The target is a bacterial TolC family protein.

Target sequence: SISVATFYLQVIAAKKQIEIAEVQILQTKTQLAFTRKRVDAGALPELNAAEIEAQLARDTTTLVNAQASYEQALIQLKAAINLDMATPFE

Starting minibinder sequence: SIEKLKESVQEIKEDPNTPLDTIEKLFQELISLFESDEDSDELVKLIMELLRIMSKRVDDDPDNDELQELLFEMQQEFLQVLQEKQKQQQQNQ

Predicted structure:
């Protein structure tokens, strides 16, 4: 029904958020490695690396939140499917 | 076929000496299929596995600037495609 379709779209959207968050973490880690090398060579101040480390912590929290949202959306979809299947027909 | 691509990724995972050119070509093939195909969980998994393999190679060779730059470019390309698909999903709802 409409409820199943709505929750299905929410699961798909939440899964996309997880995928994006995972790549963002990988990208931040790559950026940190590059920046750390320049800091160690004296080309950038330590603050630049510290800022990226803080960003990595935020990216990790974003992934955890996206994973929780996905699990919640999946629970809602399962509940909607079960409600539809339990509906008696005339 | 997707099964052939899965085998190619597994072979790269098992052989840490696979030339970078081979990895790049497979990555571009996966990205092209992902862009042109509908949002496939299997393609995302394969692309992510290649990125993780590259991340491991970067960790193992930290002085290799070319390798780090290549990994960053691959990550950027995949992220851009993911974000475009997300925008299309939101516009179609």

All structures and binding changes here come from computer predictions of the interface, not from measurements.

## Design 1: positions 52 and 82

Q: How do the binder mutations R52→F and L82→H affect binding strength?

A: Predicted binding strength falls sharply, so the starting binder remains the parent sequence. Binder L82, on helix 4, rests against target E19 and I20, while R52 on helix 3 has no steady partner. The mutant cannot be placed on the target reliably. Polar histidine may suit the leucine's spot poorly, but either mutation could be responsible.

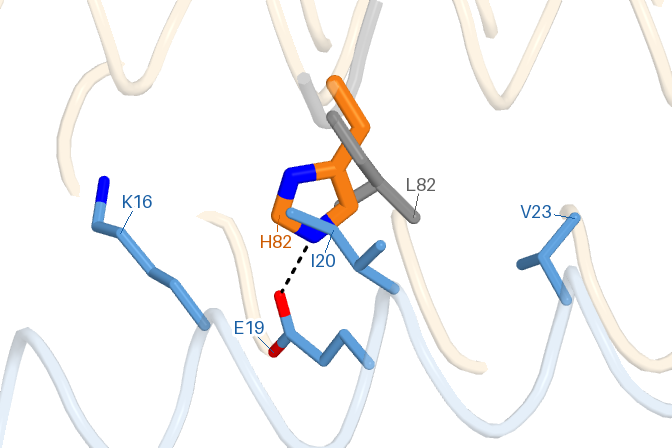
L82→H near target K16, E19, I20 and V23, with the old side chain gray, the new one orange and target residues blue. Throughout, dashed lines are the polar contacts of just the one model drawn; some don't hold up in repeat predictions, and the text doesn't count them.

## Design 2: positions 68 and 83

Q: What's the binding outcome of Q68→Y and Q83→K?

A: A predicted improvement, and both mutations join the parent sequence. The original helix 4 glutamines only graze the target. Now Y68 lies against target T30 and F34, and K83 against target I20. An aromatic ring and lysine's long carbon chain plausibly cover these nonpolar surfaces better, though their contributions cannot be separated.

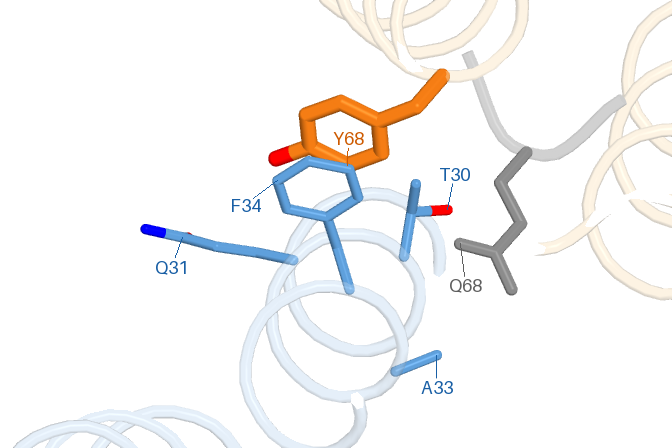
Q68→Y beside target T30, Q31, A33 and F34.

## Design 3: positions 62, 82 and 86

Q: Is the variant with P62→M, L82→F and Q86→E a gain or a loss for binding?

A: Seemingly a large loss, by prediction, so the parent sequence stays. In a binder loop, M62 keeps proline's contact with target K37 and adds A33, F34 and R38. On helix 4, F82 trades target V23 for K16, while E86 loses glutamine's hydrogen bond to target Q17 and only skims K16 and I20. The disturbance on helix 4 may outweigh the wider loop contact, or the loop may need proline's rigidity.

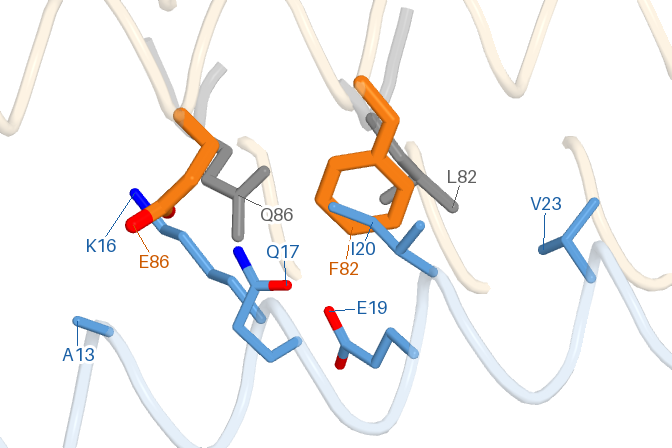
L82→F and Q86→E among target K16, Q17, E19, I20 and V23.

## Design 4: positions 75, 85 and 86

Q: Are Q75→L, K85→Q and Q86→W together enhancing, neutral or detrimental for affinity?

A: Neutral, as modelled, and none is kept. Along helix 4, L75 gains target L26 but gives up a hydrogen bond to T30. Binder Q85 adds a hydrogen bond to target K16, and W86 spreads over target A13, K16, Q17 and I20 without glutamine's bond to Q17. These gains and losses may cancel.

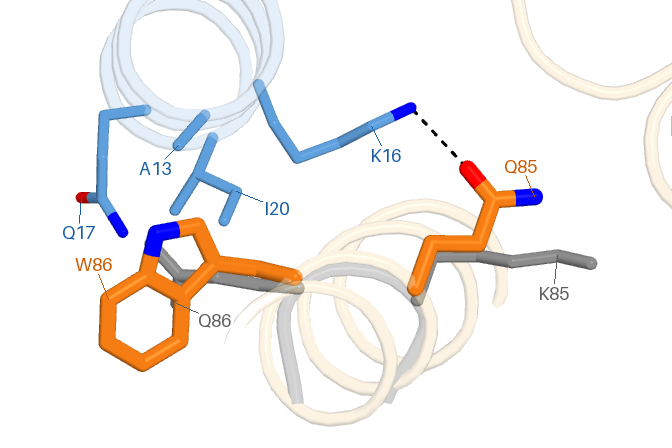
Q86→W and K85→Q with target A13, K16, Q17 and I20.

## Design 5: positions 71, 89 and 90

Q: What's the binding verdict on L71→F, Q89→I and Q90→L?

A: Favorable: stronger predicted binding, and all three enter the parent sequence. Binder L71 meets only target T30, whereas F71 also reaches L26 and Q27. Near the end of helix 4, two largely idle glutamines give way to I89, against target I12 and A13, and L90, against A13. On helix 3, R52 also gains target L26, and S55 hydrogen-bonds to target T30. Burying more hydrophobic surface is a likely reason for the joint gain.

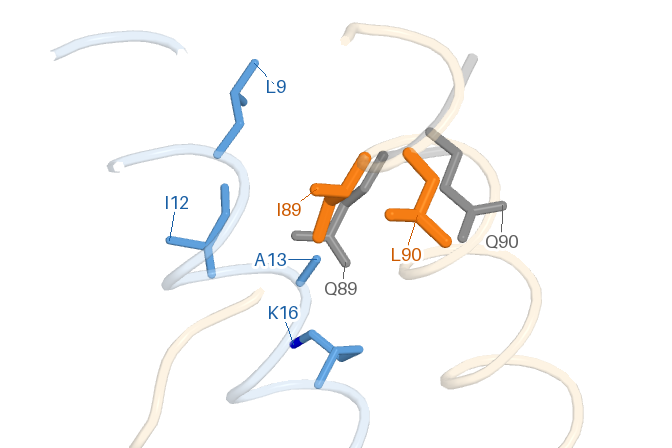
Q89→I and Q90→L near target L9, I12, A13 and K16.

## Design 6: positions 2 and 72

Q: What impact do I2→A and F72→M have on binding strength?

A: Predicted strength is essentially unaffected, and the parent sequence stands. Position 2, on helix 1, has no lasting target contact with either side chain. On helix 4, methionine meets target Q27 just as phenylalanine does, suggesting that position 72 does not need a ring.

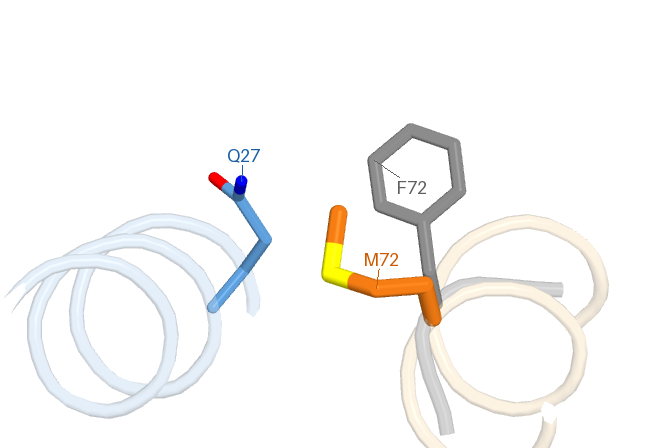
F72→M next to target Q27.

## Design 7: positions 82, 86 and 89

Q: What's the binding outcome of L82→A, Q86→N and I89→Y?

A: A large predicted reduction, so all are dropped. In the parent sequence, L82 covers target E19 and I20, Q86 hydrogen-bonds to target Q17 and the A13 backbone, and I89 sits on target I12 and A13. The mutant has no dependable bound structure to compare. Shortening two side chains while enlarging a third could spoil the fit of helix 4.

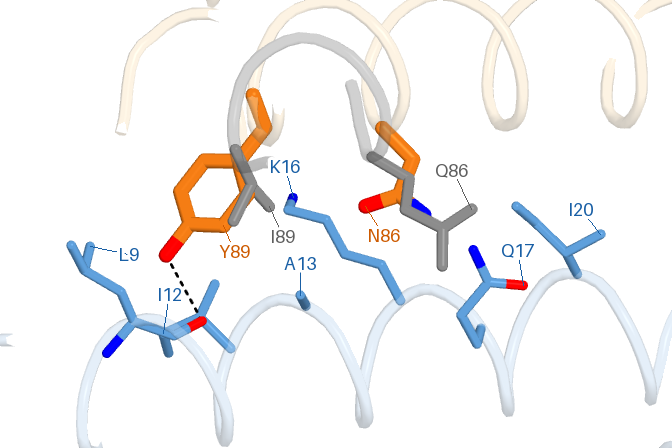
Q86→N and I89→Y with target I12, A13, K16, Q17 and I20.

## Design 8: positions 44, 62 and 89

Q: Would you call V44→N, P62→A and I89→T a gain or a loss?

A: A large computed loss, and none carries forward. N44 on helix 3 replaces valine's packing against target E19 with a hydrogen bond. Binder A62 still touches target K37 but lacks the backbone hydrogen bond to R38. Binder T89 stays on target I12 and A13, though a smaller, more polar side chain probably gains less from that hydrophobic patch.

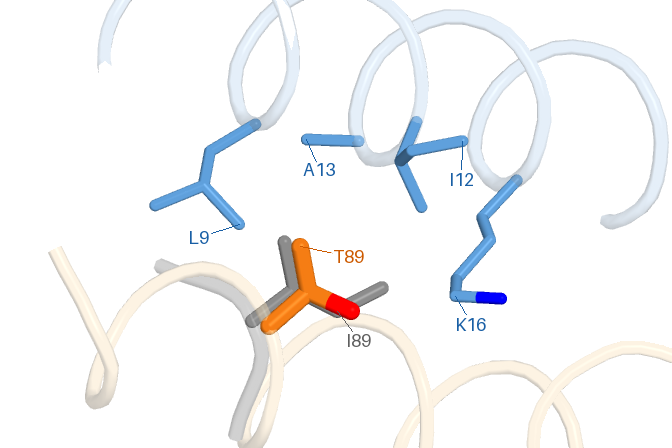
I89→T beside target L9, I12, A13 and K16.

## Design 9: positions 55, 64 and 68

Q: How would you classify the effect of S55→V, N64→D and Y68→F on affinity?

A: Detrimental in the prediction, leaving the parent sequence unchanged. Binder V55 keeps target L26 and T30 but cannot form serine's hydrogen bond to T30. Binder F68 loses tyrosine's hydrogen bond to target Q27 and its contact with Q31, while loop residue 64 loses only a faint touch on target F34. The two missing hydroxyl groups are plausible causes.

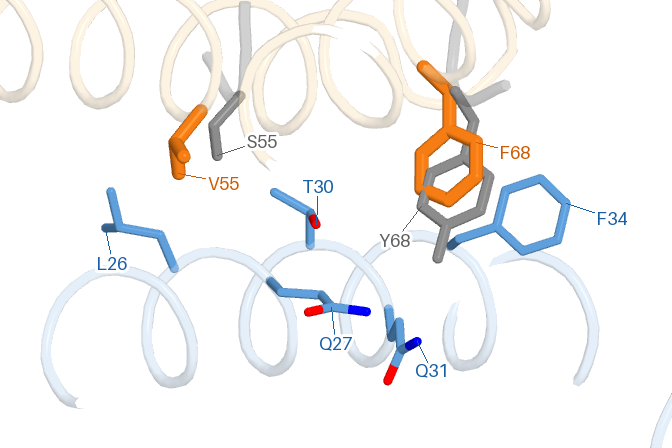
Y68→F and S55→V among target L26, Q27, T30, Q31 and F34.

## Design 10: positions 59 and 79

Q: What's the verdict on D59→Q and L79→I?

A: Indifferent: no real change in predicted binding, and neither is adopted. Q59 on helix 3 settles against target A33, which aspartate hardly reaches. On helix 4, I79 holds target V23 but lets go of I20, so one small change may offset the other.

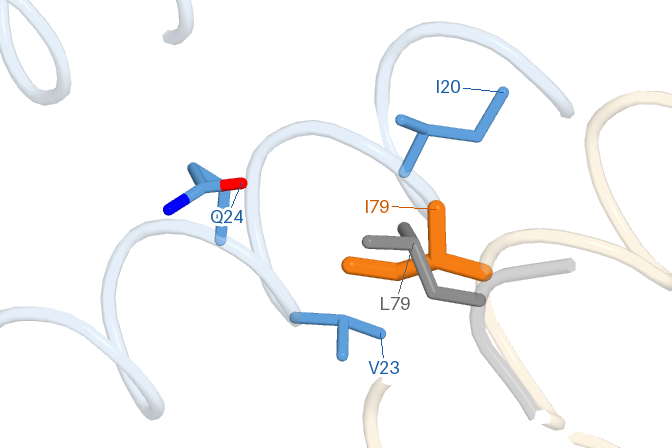
L79→I near target I20, V23 and Q24.

## Design 11: positions 51, 72 and 86

Q: How does binding strength respond to L51→I, F72→M and Q86→A?

A: It is predicted to decrease, so the parent sequence stays. I51 on helix 3 engages target L26 more fully, and binder M72 keeps target Q27. Binder A86 retains target K16 but loses I20 and the hydrogen bonds to A13 and Q17. Since F72→M is tolerated in design 6, trimming Q86 is a reasonable suspect, although binder R52 and F71 also lose target L26.

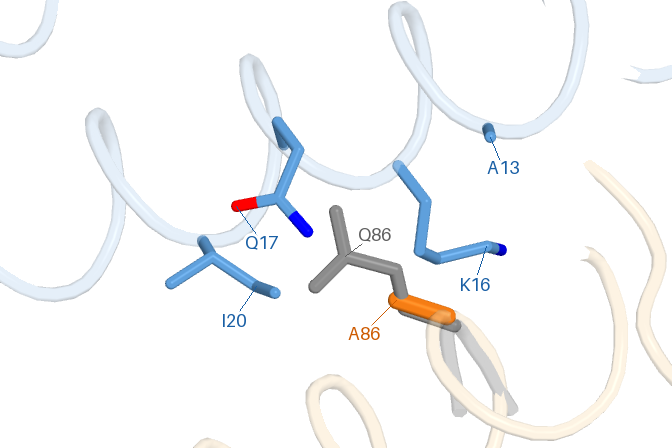
Q86→A with target A13, K16, Q17 and I20.

## Design 12: positions 51, 79 and 90

Q: What's the binding outcome of L51→I, L79→F and L90→R?

A: A steep predicted reduction, and none is kept. Binder position 51 only brushes target L26 either way, and F79 meets the same target I20 and V23 as leucine. Binder R90 leaves target A13 and scarcely reaches Q17. A charge may suit that small nonpolar site badly, or F79 may be too bulky, though its contacts do not show this.

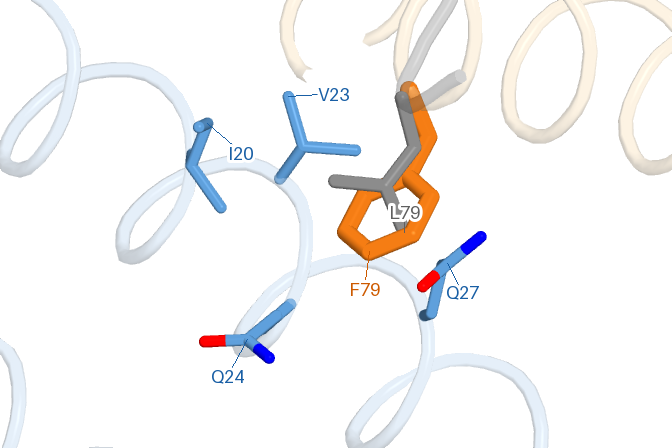
L79→F beside target I20, V23, Q24 and Q27.

## Design 13: positions 48 and 72

Q: Is M48→R with F72→M a gain or a loss?

A: Seemingly neither: a predicted wash, so the parent sequence holds. On helix 3, R48 exchanges methionine's packing against target E22 and V23 for a salt bridge to E22. Binder M72 extends from target Q27 to T30 and Q31. Binder R52 loses target L26 and binder S55 loses target T30, as also happens in designs 8 and 12, so those losses alone need not be costly.

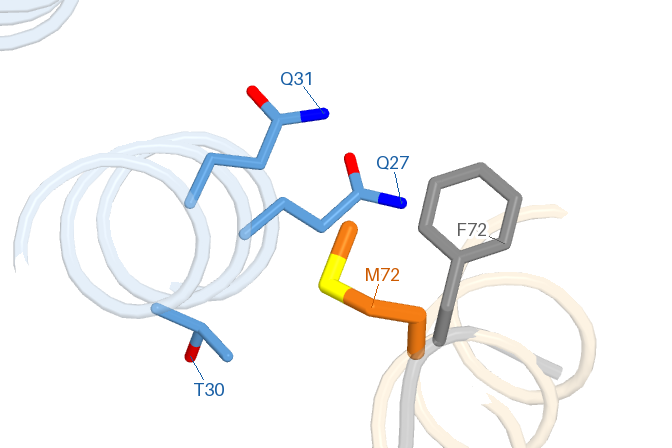
F72→M with target Q27, T30 and Q31.

## Design 14: positions 63, 71 and 82

Q: Are D63→A, F71→W and L82→K enhancing, neutral or detrimental?

A: Strongly detrimental to predicted affinity, and all are discarded. In the parent sequence, loop residue D63 hardly meets the target, F71 covers target L26, Q27 and T30, and L82 covers target E19 and I20. No trustworthy arrangement emerges for the mutant complex. Tryptophan may crowd its site, and lysine may be a poor neighbor for target I20 despite the opposite charge on E19.

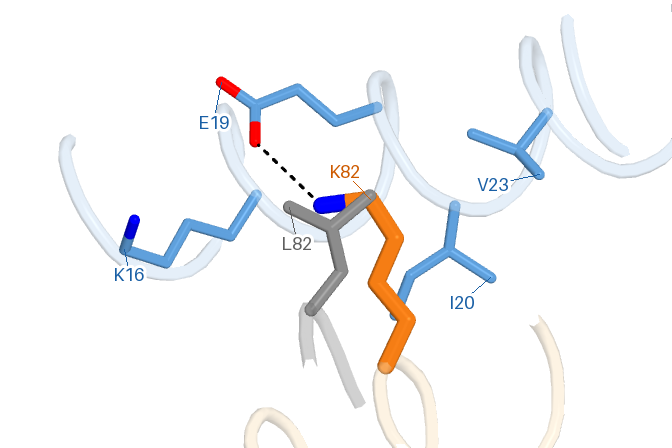
L82→K near target K16, E19, I20 and V23.

## Design 15: positions 41 and 62

Q: What's the binding verdict on D41→L and P62→Q?

A: Unfavorable: much weaker predicted binding, so neither carries forward. L41 on helix 3 removes a like-charge pairing with target E19, but also the salt bridge to K15. Binder Q62 keeps target K37 and loses the backbone hydrogen bond to R38. The missing bridge, a looser loop or both could be responsible, despite a new salt bridge from binder D63 to target K37.

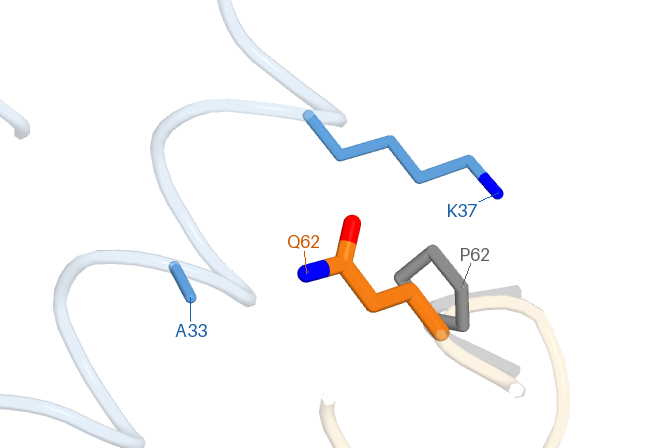
P62→Q beside target A33 and K37.

## Design 16: positions 65 and 89

Q: What impact do D65→N and I89→V have on binding strength?

A: Computed strength is about the same, and the parent sequence is retained. N65 on helix 4 turns a salt bridge with target R38 into a hydrogen bond, while binder V89 still covers target I12 and A13. Both mutations keep their partners, which probably explains the tolerance.

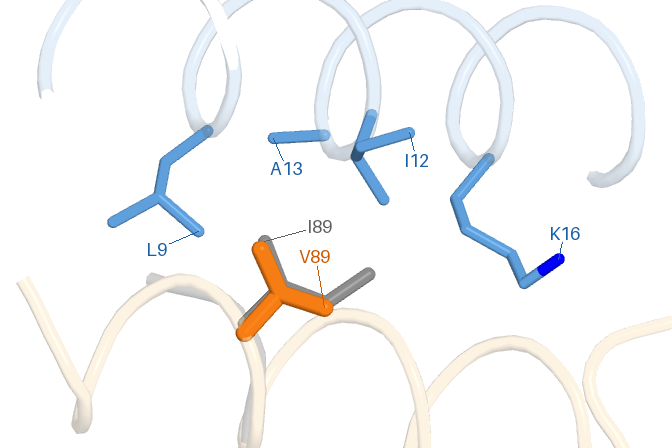
I89→V with target L9, I12, A13 and K16.

## Design 17: positions 68, 71 and 75

Q: What's the binding outcome of Y68→F, F71→Y and Q75→H?

A: A large predicted reduction, and none is adopted. Binder F68 loses target T30 and the hydrogen bond to Q27. Binder Y71 adds hydrogen bonds to target T30 and the L26 backbone, and binder H75 adds them to the target backbone at V23 and Q27. The contacts do not readily explain so large a drop, though burying polar groups can cost more than their bonds repay, and binder D39 loses its salt bridge to target K16.

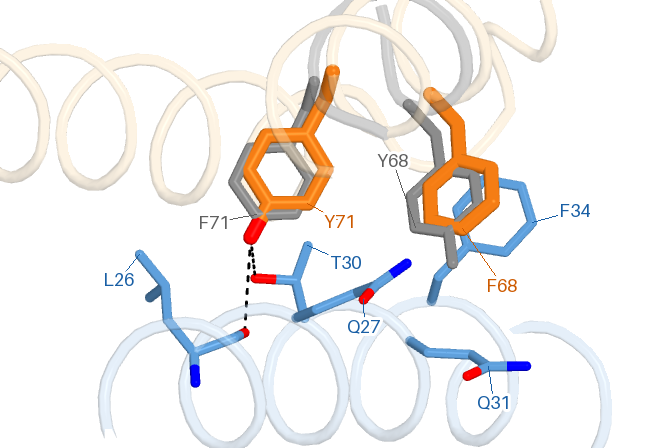
F71→Y and Y68→F among target L26, Q27, T30, Q31 and F34.

## What this target wants

The best predicted binder is design 5, which carries Q68→Y, L71→F, Q83→K, Q89→I and Q90→L.

Final sequence: SIEKLKESVQEIKEDPNTPLDTIEKLFQELISLFESDEDSDELVKLIMELLRIMSKRVDDDPDNDELYELFFEMQQEFLQVLKEKQKQILQNQ

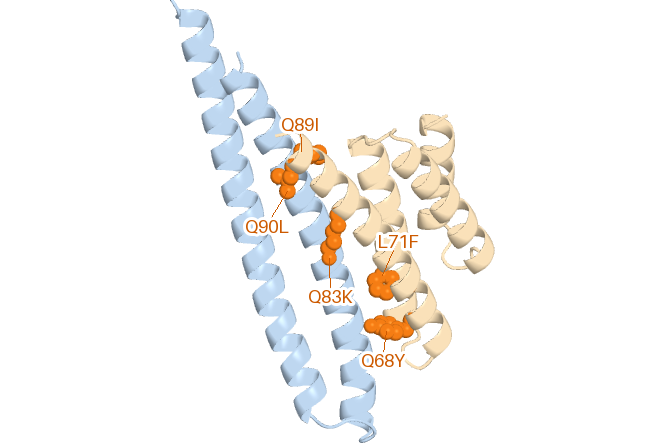
The final complex, with the target pale blue, the binder pale orange and side chains that differ from the start as orange spheres.

The predictions favor a largely hydrophobic face on binder helix 4: aromatic Y68 and F71 over the target stretch from L26 to F34, aliphatic L79 and L82 around target I20, and I89 and L90 at target I12 and A13. Isoleucine at 79 and valine at 89 appear acceptable, and positions 48 and 72 also have some latitude.

They also favor keeping the polar contacts around that face: binder S55 with target T30, the Y68 hydroxyl with target Q27, and binder D41 with target K15. Position 86 seems to need reach without a negative charge, since glutamine and tryptophan both serve.

Every design that replaces binder L82 or P62 is predicted to bind far more weakly. Short side chains at 86, polar or charged replacements at 89 and 90, and tyrosine or tryptophan at 71 also appear in weaker predicted binders. Because these mutations always come with others, none is individually proven harmful, but the predictions favor avoiding them.